# Minibinder design against a Eubacteriales DNA-packaging protein

Target, the DNA-packaging protein from Eubacteriales: MIEQIKLSMRISHDKLDNDIDANINACLCDLSRVGVATAGKENDPLIVKSAEFYCKWQYNYDGSADRYERAYVALRDSLSLCGDYNAK

Starting binder: SLLTSLAILSSEATKVGSDDITNKAEDLIYRASKAMTKLARKEASGSSKEIKKEIKRLKKELKELQAEHEKLEAELAS

Predicted structure:
Amino acid sequence: MIEQIKLSMRISHDKLDNDIDANINACLCDLSRVGVATAGKENDPLIVKSAEFYCKWQYNYDGSADRYERAYVALRDSLSLCGDYNAK
Amino acid sequence: SLLTSLAILSSEATKVGSDDITNKAEDLIYRASKAMTKLARKEASGSSKEIKKEIKRLKKELKELQAEHEKLEAELAS
């Protein structure tokens, strides 16, 4: 997961890895908070994309934090209503 | 599914270095996510005609973007 997120943000070094990992975990917690099933889905394309949007939001990627916040929230909410991703 | 196909396309466009295709796929993920949330909330009412039309438009845009990506891959391979 972290390698895809680093590639998506064009990061080629490891100096942010601990901080990125903390943000990935925060994203997974927020997904779980709204009822998205995340256990065993660390390689799922939509869970990975959610974490990418979350990190691009947190790091203001390309100066577009507002765009990525909206994309994250929209994707998260849609997953919470999707039967394949709904924990309940 | 539409969202899964868009996420895979976004990831593949990122790997070949196309910010243009990546950004377009990300916009489509946002639009599709909003439409799917609205559809899930409206299914009980039967009032989903406009939402289904938007989903059909998004599927068409996905197909067009996939074709653009395939052309890029062919250029990079030559």

All structures and binding outcomes here come from computation, and none has been measured.

## Binder helices 1 and 2 and the supporting third helix

The first mutant changes the binder's Ser11 to Gly, Gly17 to Gln and Ser33 to Asp. Due to these changes, the predicted interaction is weaker than that of the template, meaning the best design so far, here the starting binder. Gly11 loses the hydrogen bond to target Gln4, while Gln17 settles against target Arg10. Ser33 rested on target Ala74; Asp33 also reaches Leu75 and Ser78, hydrogen bonding to both. Burying a charge there may cost more than those bonds return, though no change is isolated.

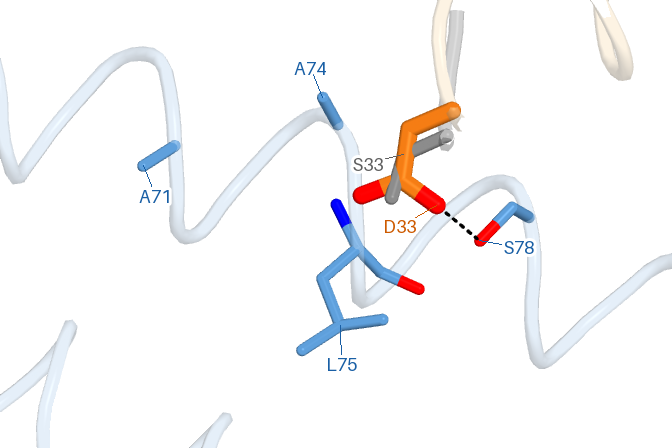
Binder Ser33 to Asp, with the old side chain gray, the new one orange, and target Ala71, Ala74, Leu75 and Ser78 blue. Each close-up shows one of several predicted models, with close polar atoms joined by dashes; the text follows the consensus of the predictions, so the two can differ.

The predicted outcome for Thr14 to Asp with Lys52 to Glu is a gain over the template. Thr14, in helix 1, lay against target Leu7 and made a backbone hydrogen bond to Arg10. Asp14 keeps Leu7, adds Ser8, hydrogen bonds to Gln4 and forms a salt bridge with Arg10. That pairing plausibly helps, despite the nearby negative charge of target Glu52. The binder's own residue 52, in helix 3, has no lasting contact in either form. Both changes carry forward.

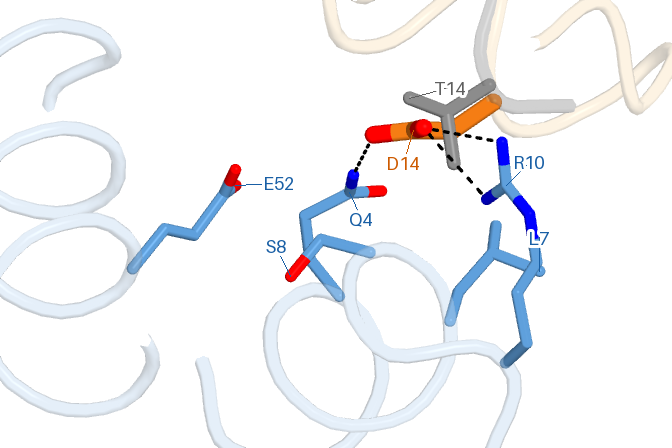
Binder Thr14 to Asp, with target Gln4, Leu7, Ser8, Arg10 and Glu52.

The His69 to Met mutant is predicted to bind more tightly than the template, and replaces it. Neither side chain at this helix 3 position engages the target. Binder Ser11 takes over the hydrogen bond to target Gln4 from Asp14, and binder Lys15 meets target Leu7, but these distant shifts offer no clear explanation.

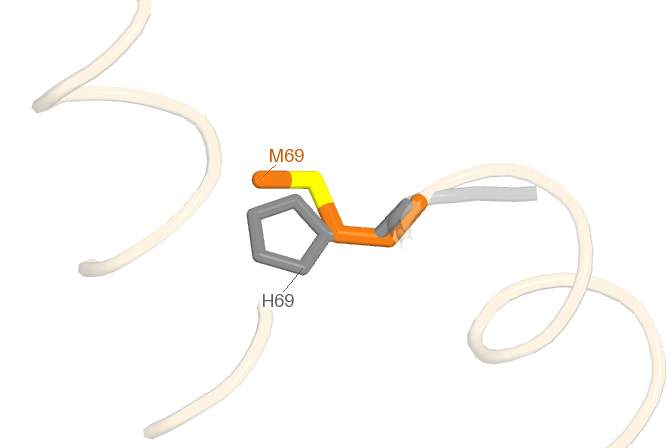
Binder His69 to Met, with no target residue near enough to draw.

## Helix 2 and the edge near target Ser78

Changing Met36 to Phe leaves the modelled interaction essentially undisturbed. Met36, in helix 2, only grazes target Ser78, and the ring finds no regular partner, so its bulk apparently adds nothing. The template keeps Met.

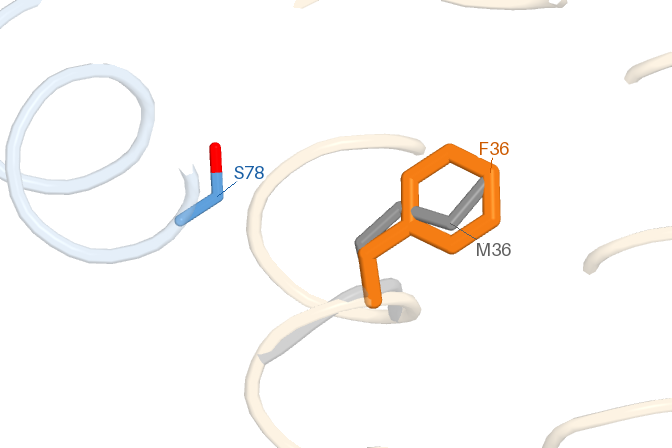
Binder Met36 to Phe, with target Ser78.

For Thr22 to Val, Lys34 to Gln, Lys49 to Asp and Arg57 to Lys together, the computed outcome is a gain. Val22 skims target Arg10 and Lys56 as Thr did, Gln34 eases away from target Ala74, and binder positions 49 and 57 stay off the interface. Elsewhere, hydrogen bonds appear from binder Asp14 to target Gln4 and from binder Asn23 to target Arg67. Lowering the binder's positive charge may suit this basic patch, but the effect cannot be assigned to one change. All four enter the template.

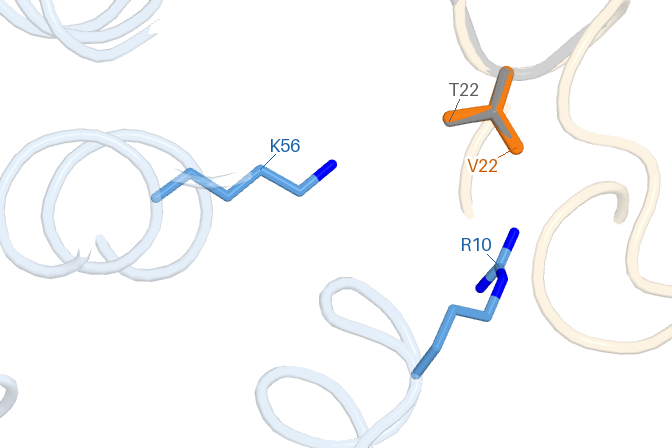
Binder Thr22 to Val, with target Arg10 and Lys56.

The Met36 to Leu mutant is expected to bind about as tightly as the template, which stays. Leu brushes target Ser78 just as Met does. Together with the Phe result, this suggests a peripheral position that accepts various hydrophobic side chains.

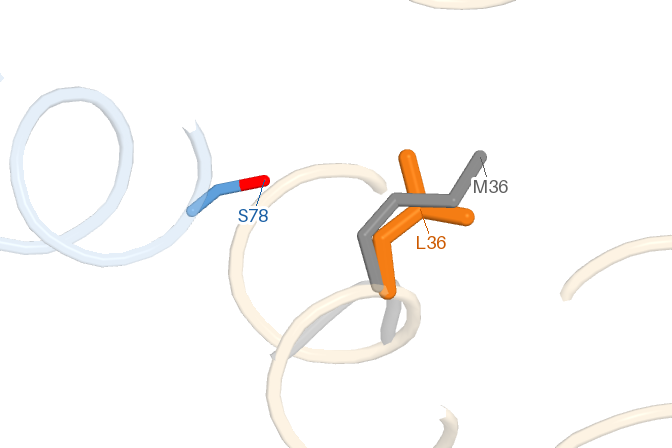
Binder Met36 to Leu, with target Ser78.

## The basic and aromatic patch and the helix 1 contacts

Due to Leu3 to Phe and Glu26 to His, the predicted interaction is severely undermined. Phe3 retains the contacts of Leu3 with target Leu46 and Leu75. Glu26, in helix 2, lay against target Phe53 and Tyr68, hydrogen bonded to Tyr68 and formed salt bridges with Lys56 and Arg67. Of these partners His26 keeps only Phe53, hydrogen bonding instead to target Lys49 and Glu52. Losing an acid between positive charges is the likelier cause, and the mutant is dropped.

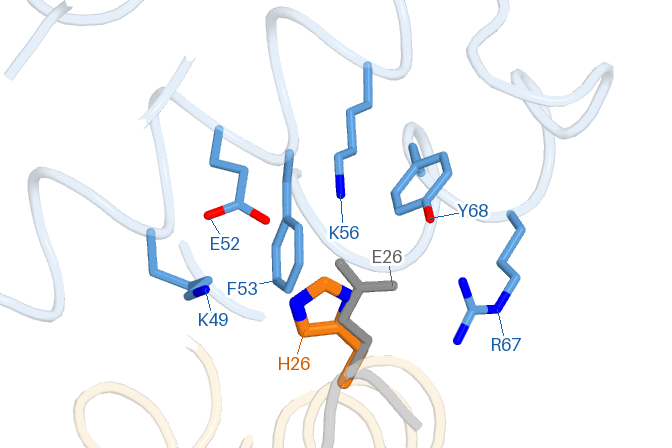
Binder Glu26 to His, with target Lys49, Glu52, Phe53, Lys56, Arg67 and Tyr68.

The computed outcome for Thr4 to Ser, Ala7 to Trp and Ser10 to Asn, all in helix 1, is a heavy loss. In the template, Thr4 is marginal, Ala7 fits against target Pro45 and Lys49, and Ser10 hydrogen bonds to Lys49. The mutant cannot be placed reliably on the target, so its contacts are unknown. Trp may simply be too large for the space that Ala fills.

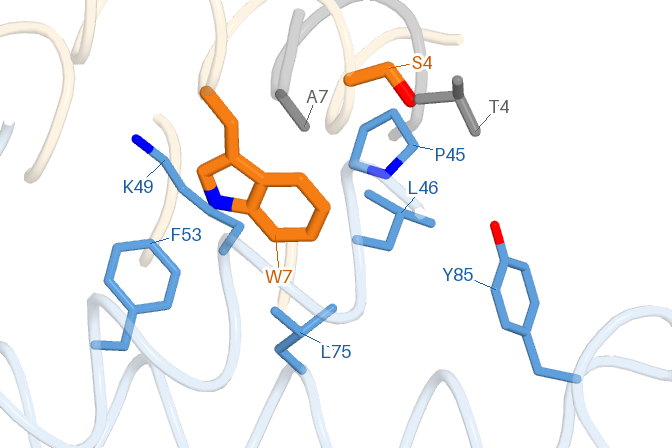
Binder Ala7 to Trp and Thr4 to Ser, with target Pro45, Leu46, Lys49, Phe53, Leu75 and Tyr85.

A mutant with Ile8 to Val, Lys15 to Arg, Asp19 to Pro and Glu26 to Lys is predicted to bind far less tightly than the template. The binder moves to a different position. Val8 leaves target Pro45, Arg15 has no partner, and Pro19 gives up the salt bridge to target Arg10. Lys26 abandons the basic patch and pairs with target Asp84. Charge reversal probably drives it from target Lys56 and Arg67, and proline may also disturb helix 2.

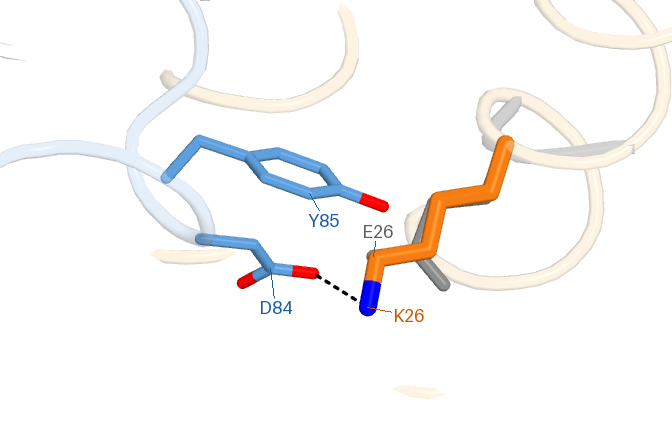
Binder Glu26 to Lys, with the old binder laid onto the new pose and target Asp84 and Tyr85 drawn.

## The periphery and the region around target Arg10 and Pro45

Changing Glu43 to Lys undermines the modelled interaction, so Glu stays. Neither residue at this helix 2 position holds a contact with the target, leaving the loss without a direct explanation.

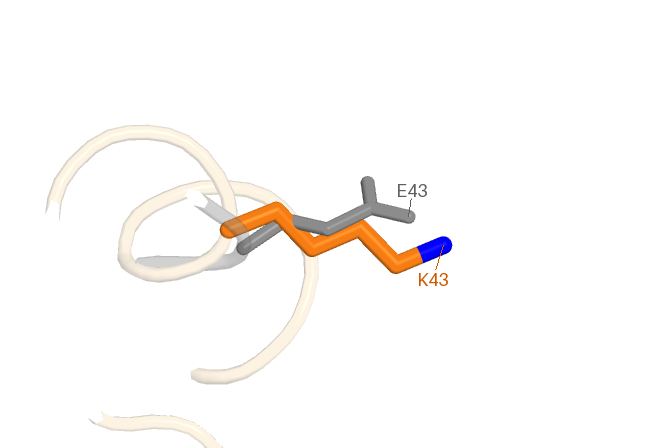
Binder Glu43 to Lys, with no target residue near enough to draw.

Against the template, the predicted outcome for Ile8 to Thr, Asp14 to Ser, Ile21 to Thr and Glu64 to Asp is a wash. Thr8 loosens from target Pro45, and positions 21 and 64 remain off the interface. Ser14 trades the contacts of Asp, including its salt bridge, for a backbone hydrogen bond to target Arg10. It also removes a charge near target Glu52, while binder Glu26 gains a salt bridge to target Lys49. These effects may offset one another, so Asp14 looks replaceable. None of the changes is kept.

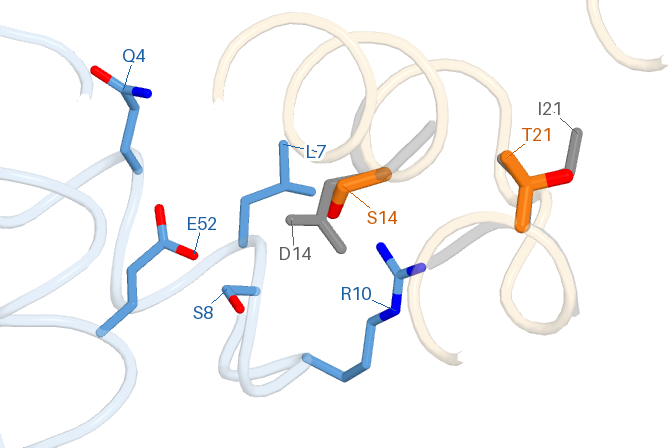
Binder Asp14 to Ser and Ile21 to Thr, with target Gln4, Leu7, Ser8, Arg10 and Glu52.

The mutant combining Ile8 to Lys, Met36 to Leu and Lys71 to Glu is expected to bind more tightly, and becomes the template. Lys8 lies against target Pro45 as Ile did, presumably through its hydrocarbon stem. Leu36 still grazes target Ser78, and Glu71, in helix 3, has no partner. Binder Ile29 takes over target Leu75 from binder Leu3, and the hydrogen bonds to target Gln4 disappear. Leu36 alone made little difference, which points toward the other changes, but the contacts do not settle why.

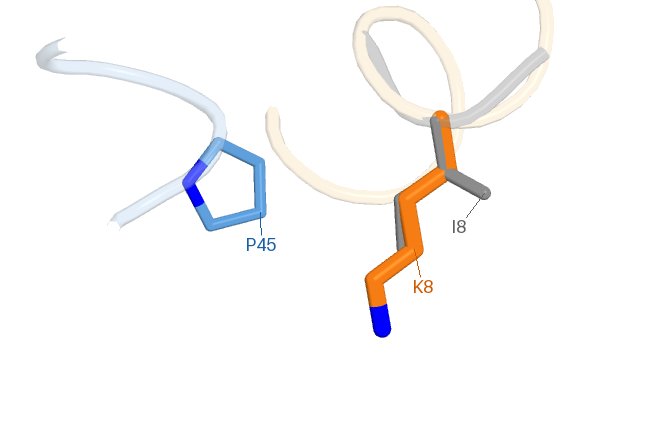
Binder Ile8 to Lys, with target Pro45.

## Contacts from target Lys49 to Leu81

Due to Ser10 to Asp and Lys15 to Ile, the predicted interaction is weakened, and the template stands. Asp10 turns the hydrogen bond with target Lys49 into a salt bridge, but sits close to target Glu52. Ile15, like Lys, only skims target Leu7. Binder Lys8 and Asp14 slip off target Pro45 and Leu7, respectively. Repulsion from Glu52 may outweigh the new pairing.

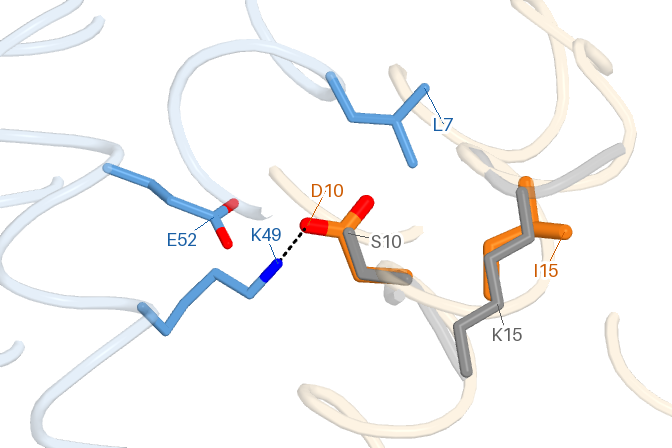
Binder Ser10 to Asp and Lys15 to Ile, with target Leu7, Lys49 and Glu52.

The modelled outcome for Lys15 to Met, Glu26 to Asn, Asp27 to Gly and Thr37 to Ala is a loss. Met15 remains marginal. Asn26 keeps only target Phe53, and Gly27 loses its salt bridge to target Arg67. Ala37 cannot make the hydrogen bond from Thr to the backbone of target Ser78, and draws back from Leu81. Stripping both acids from the basic patch probably contributes, consistent with the earlier Glu26 mutants.

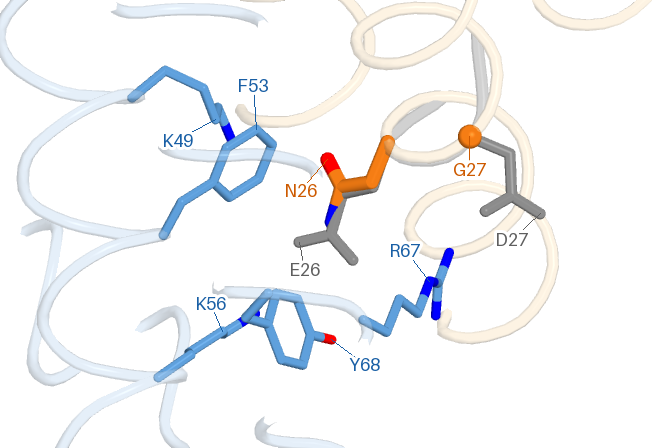
Binder Glu26 to Asn and Asp27 to Gly, with target Lys49, Phe53, Lys56, Arg67 and Tyr68.

With Leu3 to Ile, Thr4 to Lys, Lys15 to Glu and Thr37 to Ile, the binder is predicted to hold the target far less tightly than the template does. Ile3 keeps target Leu46, and Glu15 stays marginal. Lys4 gains a salt bridge to target Asp44, a hydrogen bond to Tyr85 and closer contact with Pro45 and Leu46. Ile37 spreads over target Ala74, Asp77, Ser78 and Leu81 but loses the backbone hydrogen bond. The added contacts do not account for the loss; crowding or the missing hydroxyl might.

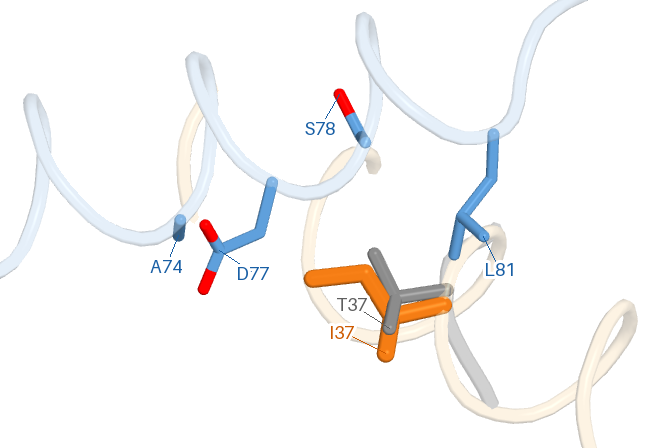
Binder Thr37 to Ile, with target Ala74, Asp77, Ser78 and Leu81.

Changing Asp19 to Val and Tyr30 to Phe undermines the computed interaction. Phe30 covers target Arg70 and Ala74 as Tyr did. Val19 loses the salt bridge to target Arg10, and binder Asn23 drops a hydrogen bond to target Arg67. The missing acid is the more plausible cause, although the changes are not separated.

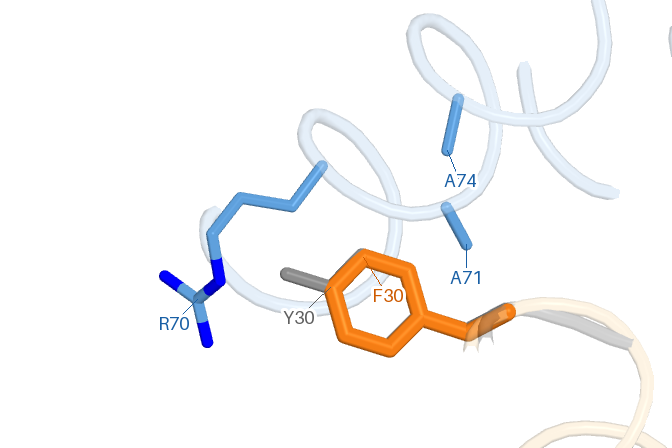
Binder Tyr30 to Phe, with target Arg70, Ala71 and Ala74.

## What the target favors

The best design is the template formed by adding Ile8 to Lys, Met36 to Leu and Lys71 to Glu. Its modelled interface is confident, and it is predicted to bind far better than the start.

Final binder: SLLTSLAKLSSEADKVGSDDIVNKAEDLIYRASQALTKLARKEASGSSDEIEKEIKKLKKELKELQAEMEELEAELAS

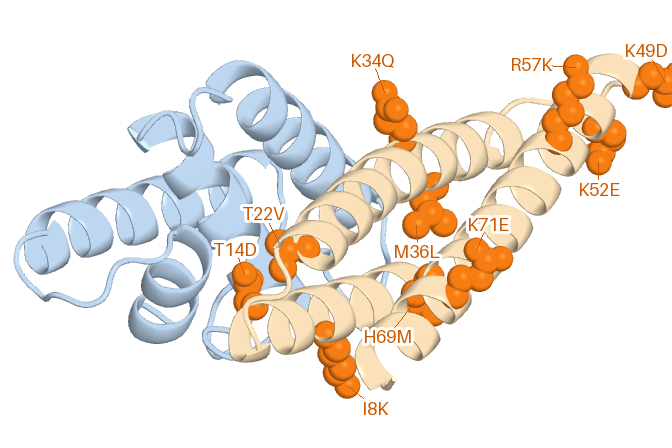
The final complex, with the target pale blue, the binder pale orange and side chains that differ from the start as orange spheres.

The predictions favor acids on helix 2 facing the target's basic residues: Glu26 at Lys56 and Arg67, Asp27 at Arg67, and Asp19 at Arg10. Every mutant that replaces Glu26 or Asp19 fares worse, though always alongside other changes. Binder position 14 accepts Asp or, in one combination, Ser.

Around these charges, the models favor nonpolar contact from binder Leu3 on target Leu46, Ile29 on Phe53 and Leu75, Tyr30 on Arg70 and Ala74, and Ala40 on Leu81. They favor small side chains at binder Ala7 and Ser33, and hydroxyls at Ser10 and Thr37 for target Lys49 and the Ser78 backbone. Position 36 tolerates Met, Leu or Phe.

The predictions argue against bulk at binder position 7, an acid at 10 or 33, and a positive charge at 26, each inferred from combined changes. Extra contacts alone do not promise a predicted gain, and residues away from the interface can shift the computed outcome either way.